# A minibinder against a DUF4251 protein from Ekhidna

The site on this DUF4251 domain-containing protein from Ekhidna posed a mixed chemical problem. Greasy loop side chains lay beside exposed backbone groups and strands bearing both positive and negative charges. A helical binder had to cover the nonpolar surface while finding partners for the polar groups it shielded from water.

Target sequence: MKKIGMYLGFVFLGLMTFSQQPPNNSEEEETKKDKKESRKEFLQQNLDTIKTLIENKTYALEADMLRGRYDTYNIFQDNNFIKVMGDEVIIQSANATRVGANSLGGLTVRGRLLTHEIQPVDNGVNVVMTVSSVILGNFNVYLTVSANGNAQANLRGNFGLYTTFIGEFVETNDLNQFQGIVRF

Starting binder sequence: MSEELLKEFMEELEGLMAGAKSEEDARELLIKVFANLNSQNYSEEELIEMKKEAIEYFKEHVKKLQ

Structure prediction before any mutation:
Amino acid sequence: MKKIGMYLGFVFLGLMTFSQQPPNNSEEEETKKDKKESRKEFLQQNLDTIKTLIENKTYALEADMLRGRYDTYNIFQDNNFIKVMGDEVIIQSANATRVGANSLGGLTVRGRLLTHEIQPVDNGVNVVMTVSSVILGNFNVYLTVSANGNAQANLRGNFGLYTTFIGEFVETNDLNQFQGIVRF
Amino acid sequence: MSEELLKEFMEELEGLMAGAKSEEDARELLIKVFANLNSQNYSEEELIEMKKEAIEYFKEHVKKLQ
């Protein structure tokens, strides 16, 4: 399947237990607690990495679903993303079947990042962005990223810009969703 | 009017036109671009200049499609 790369991230963080072994019927309980603590530490490391990529503005959302105002679409093509690299934002939607009067679907929008506010939340990060496009004007991007790497971005602007990208948070040098990068 | 504004506009336009596979697609895209420009608060001089350059780019792009 095209998501095989997810398994590689778990292997690199494989310090799963700490040596605590009380000797009674609680051995199974201690092992479960150690696994929960290791999983919690793993998710926290993911979150720290996500925050660093967001702070450095070297990240992307690779979408496998687009949601409009009234419709939801599974994407058949691999080139749907929002890429943030420094002060540049590139938004690509390859769903040509949604080309309408106020839609730029199937096109690439290149904009300048005006504001980028990071809001940490429990088990995730929210980012509020304002993007400037000479053609589309100013519009907002509301990004939510979970510690497990799932991400959602809501695009809201004038002239009927109302689209939600749903997918995975990745580092910006991932030009192919099949490359072995850190998956969260 | 500003050289920087025109440069940024043409870069965005080039990115958009790269996805147009036929003259009809490119023309519909240009119409959408003009509609969006008209909804912004650009001066008349800025609009005229951007639209003029966009038409010239459109003509050259259509030649490449043929």

Nothing was tested in an assay, so all structures and effects on binding are model predictions. Each variant was built on the running best and compared with it. Substitutions always refer to the binder.

## Helix 1 and helix 2

E12V, in helix 1, was predicted to be very harmful. The binder's E12 had packed against target R110 and S133 through I135, hydrogen bonding to S133 and to the backbone of V134 and I135. Valine's side chain cannot make those bonds, which probably explains why the variant had no reliable pose.

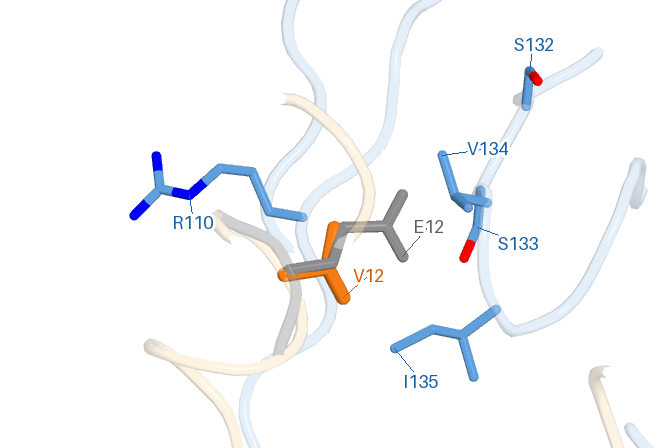
E12V laid onto the earlier pose near target R110 and S132 through I135, with the old side chain gray, the new one orange and target residues blue. Only one of the repeated predictions is pictured each time, with dashes for its possible hydrogen bonds; some don't hold up in repeat predictions, and the text doesn't count them.

K32M+A35E, in helix 2, was predicted to be helpful and became the running best. The binder's K32 had hydrogen bonded to the backbone of target S103, whereas M32 only grazed target L136. Position 35 made no lasting contact either way. The pose shifted, giving binder G15 a backbone hydrogen bond with target T108 and bringing binder L16 against target I135. The new seating may explain the gain, but neither substitution could be credited alone.

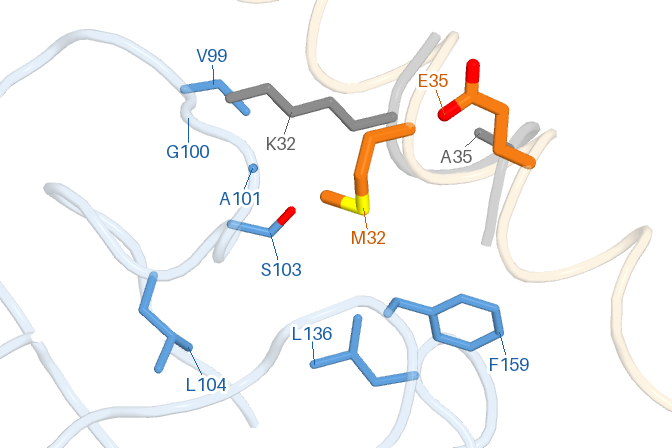
K32M+A35E with target V99 through A101, S103, L104, L136 and F159.

F9M was also predicted to be helpful and was carried forward. Both side chains at this helix 1 position packed against target V134 and I135, so the contacts alone did not explain the gain. A flexible chain may fit those branched residues better than a rigid ring.

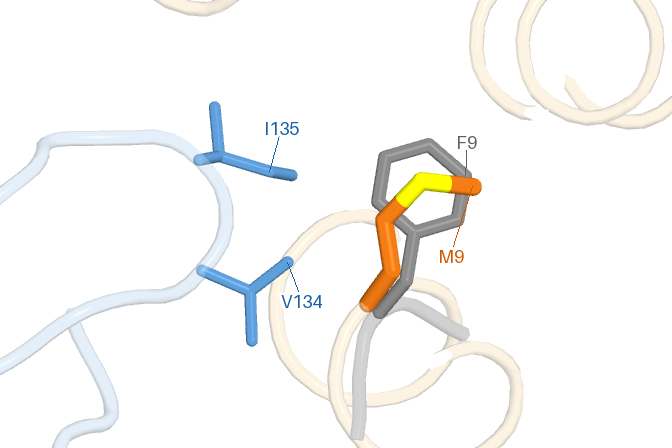
F9M beside target V134 and I135.

For K21R+N36L, the prediction was strongly harmful, and no dependable pose emerged. The binder's K21, in a loop, had no lasting target contact, while its N36 in helix 2 had rested on target I135 and L136. That made the loss of the small polar amide the likelier cause, though the substitutions were not separated.

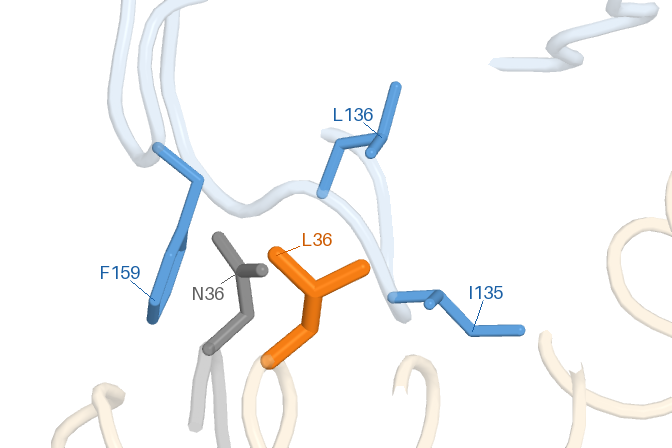
N36L with target I135, L136 and F159.

## Positions 11 and 25

E11F+D25A was predicted to be harmless, with no clear benefit, and was not kept. In helix 1, E11 had only brushed target R110, whereas F11 packed against it and formed a hydrogen bond involving backbone. In helix 2, A25 reached target L104, where D25 had had no regular partner. These added contacts brought no net gain.

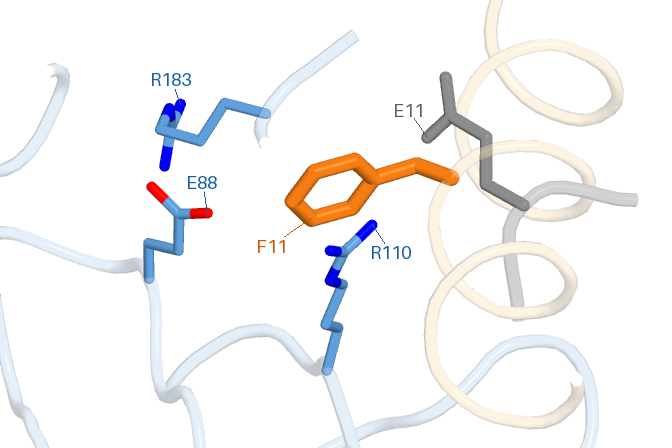
E11F near target E88, R110 and R183.

D25A alone was likewise predicted to be neutral and was set aside. The alanine now skimmed target A101 and N102, and binder L29 gained packing on target V99. The aspartate apparently contributed little, and the similar outcomes suggested that F11 had added little too.

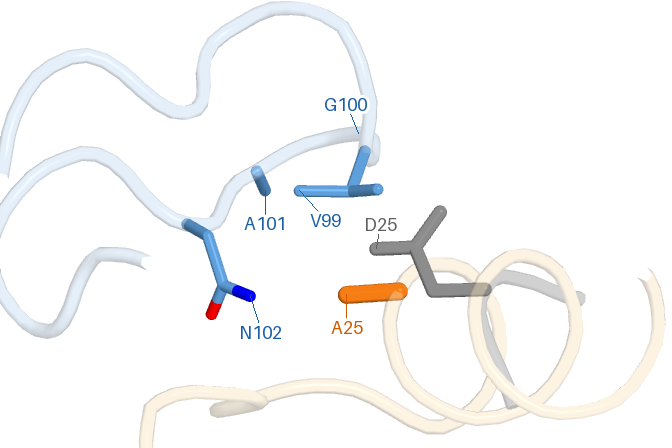
D25A beside target V99 through N102.

## Around target V134 and I135

Y42F, in a binder loop, was predicted to be harmful. Tyrosine had hydrogen bonded to the backbone of target V134, while phenylalanine made only glancing contact with that residue. Binder N36 also lost its packing on target L136. Since the two side chains differ only by a hydroxyl, that group probably helped anchor the loop.

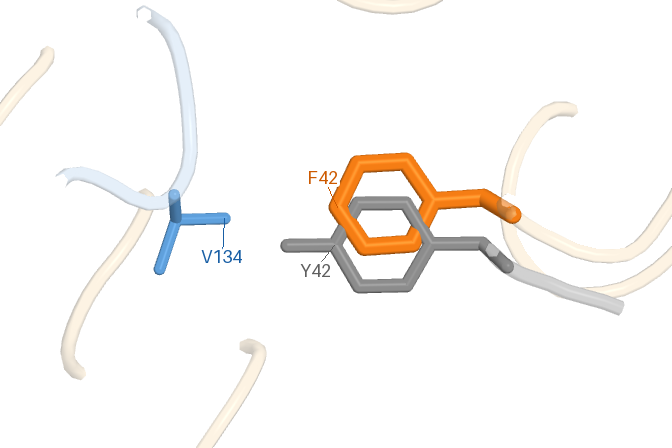
Y42F next to target V134.

L37V, in helix 2, was predicted to be severely harmful. Leucine had lightly touched target V134 and I135, and valine actually packed on I135. Binder E12 gained a hydrogen bond to the backbone of target L136 but lost its packing on R110. These changes did not readily explain so large a penalty. Valine is shorter and less suited to helices, so it may have disturbed the binder's own structure.

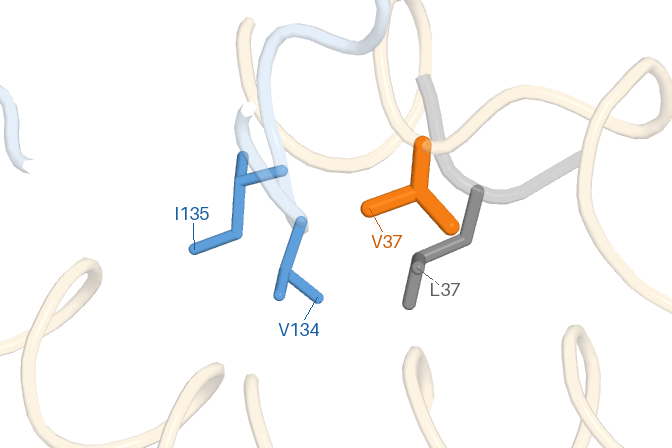
L37V with target V134 and I135.

The prediction for M9L was harmless, and methionine stayed. Leucine covered the same target V134 and I135, while binder E8 gained packing on V134. Position 9 thus seemed to accept either aliphatic side chain, with no special need for sulfur.

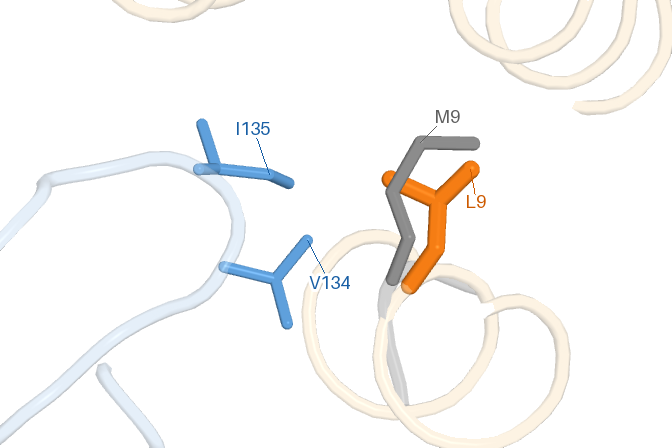
M9L beside target V134 and I135.

## Helix 1 and the charged strands

E11R was predicted to be helpful and joined the running best. Where glutamate had merely brushed target R110, arginine formed a salt bridge with target E88. It also placed a positive charge near R110, but the new ion pair apparently outweighed that repulsion. The earlier phenylalanine had removed the negative charge without offering E88 a partner, which may be why it brought no benefit.

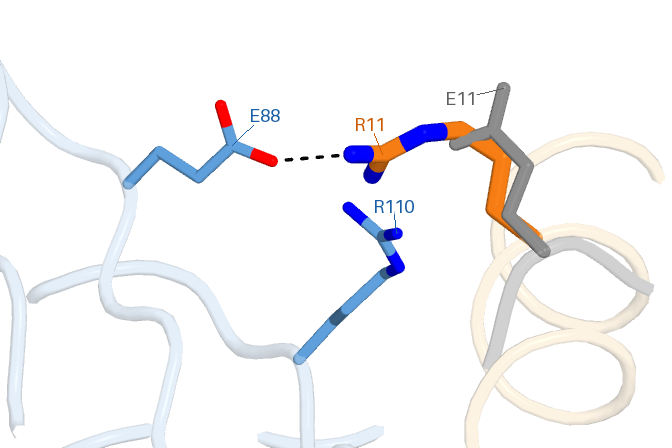
E11R with target E88 and R110.

E12Q+Q40M was predicted to be very harmful, leaving no reliable pose. It altered both the carboxylate that bonded to target S133 through I135 and a binder loop glutamine that lightly touched target V134 through G137. This variant alone could not show which change mattered.

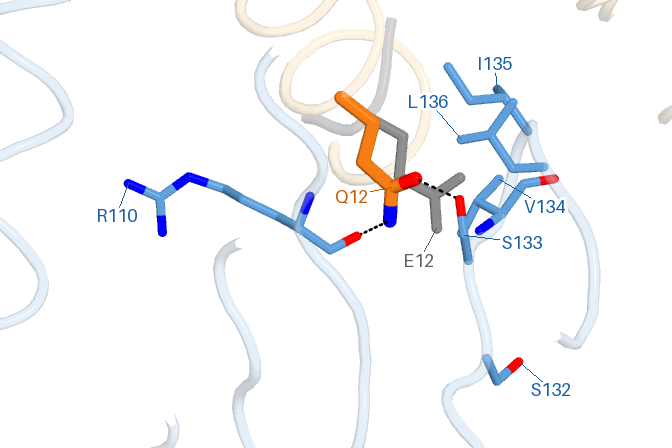
E12Q, from the paired variant, near target R110 and S132 through L136.

On its own, E12Q was still predicted to be strongly harmful, so Q40M was not needed for a large loss. Glutamine kept hydrogen bonds to target S133 and the I135 backbone, but exchanged the V134 backbone bond for one to the R110 backbone. The pose shifted, and binder L16 gained packing on target L107 while binder G19 formed a backbone bond with target G106. However, R11 lost its salt bridge to target E88, L16 its backbone bond with target T108, and N36 its packing on target I135. Taken with E12V, this suggested that the loop needs a charged carboxylate, whose two oxygens can both accept hydrogen bonds.

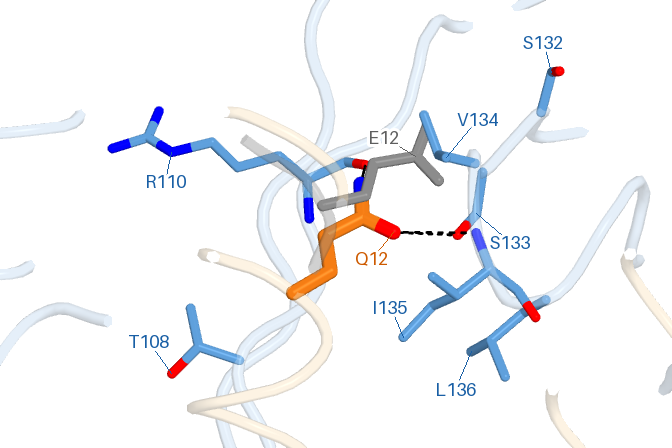
E12Q alone with target T108, R110 and S132 through L136.

## Helix 2 and the following loop

A strongly harmful effect was predicted for L37K, which could not be placed on the target with confidence. The binder's L37 had been packing against target I135. Lysine probably brought a charge into a greasy environment, and together with L37V it pointed to a need for both leucine's shape and its nonpolar character.

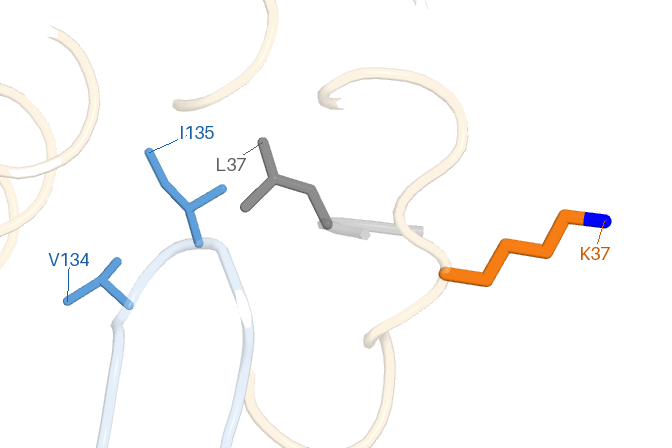
L37K laid onto the earlier pose beside target V134 and I135.

Y42P was predicted to be very harmful. The hydrogen bond to the backbone of target V134 disappeared, and proline made no lasting contact, although binder N36 gained packing on target F159. The penalty exceeded that of Y42F, perhaps because proline also removed the aromatic ring and constrained the loop.

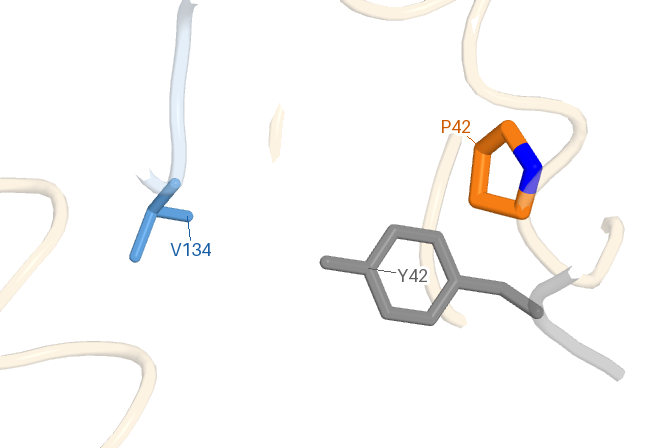
Y42P near target V134.

L29I, in helix 2, was predicted to be helpful and was adopted. Leucine had only grazed target L107, whereas isoleucine packed against it. Binder E8 gained packing on target R112, while binder L13 lost its packing on target I135 and G15 its backbone bond with target T108. Branching closer to the backbone may have given a snugger fit against L107.

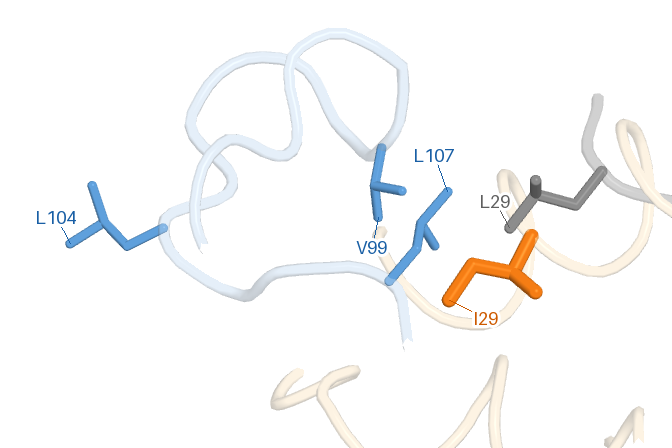
L29I with target V99, L104 and L107.

E28F+Y42S was predicted to be severely harmful and gave no trustworthy pose. The binder's E28, in helix 2, had packed on target G100, and Y42 had bonded to the target V134 backbone. Serine has a hydroxyl but is probably too short to reach. That fitted the other results at position 42, though the bulky F28 could also have contributed.

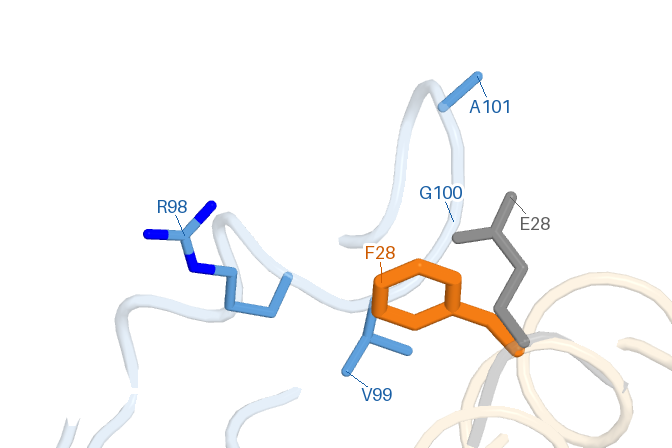
E28F laid onto the earlier pose near target R98 through A101.

D25V was predicted to make no real difference and was not retained. Aspartate had just touched target S103, valine made no lasting contact, and binder E8 lost its packing on target R112. As with alanine, position 25 appeared peripheral.

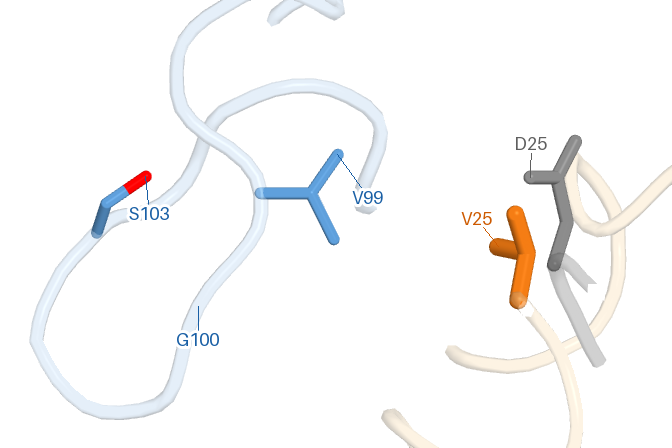
D25V near target V99, G100 and S103.

## The whole interface

The best design overall carried F9M+E11R+L29I+K32M+A35E. It was predicted to be a large improvement on the start, with a confidently modelled interface.

Final binder sequence: MSEELLKEMMRELEGLMAGAKSEEDAREILIMVFENLNSQNYSEEELIEMKKEAIEYFKEHVKKLQ

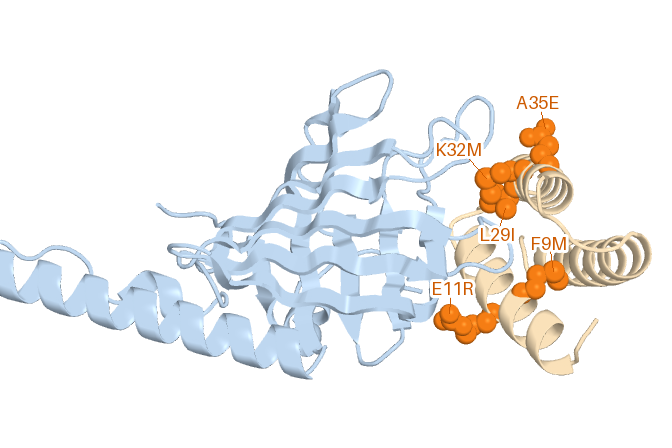
The final complex, with the target pale blue, the binder pale orange and the side chains that differ from the start as orange spheres.

The predictions favored a binder that satisfied the polar groups of the target's S133 to I135 loop while covering its greasy side chains. Glutamate at binder position 12 and tyrosine at 42 supplied key hydrogen bonds. Methionine or leucine at 9 and leucine at 37 provided packing, supported by L5, L16, V33 and N36. Against target L107, isoleucine was preferred at 29, with M32 alongside it in the final model. On the charged strands, arginine was favored at 11 to pair with target E88, while binder E8 and E14 paired with target R112 and R110.

The models argued against removing the carboxylate at 12, even for an amide, losing the tyrosine hydroxyl at 42, or putting a shorter or charged side chain at 37. Leucine at 36 was suspect but never tried alone, and small nonpolar residues at 25 offered no predicted gain.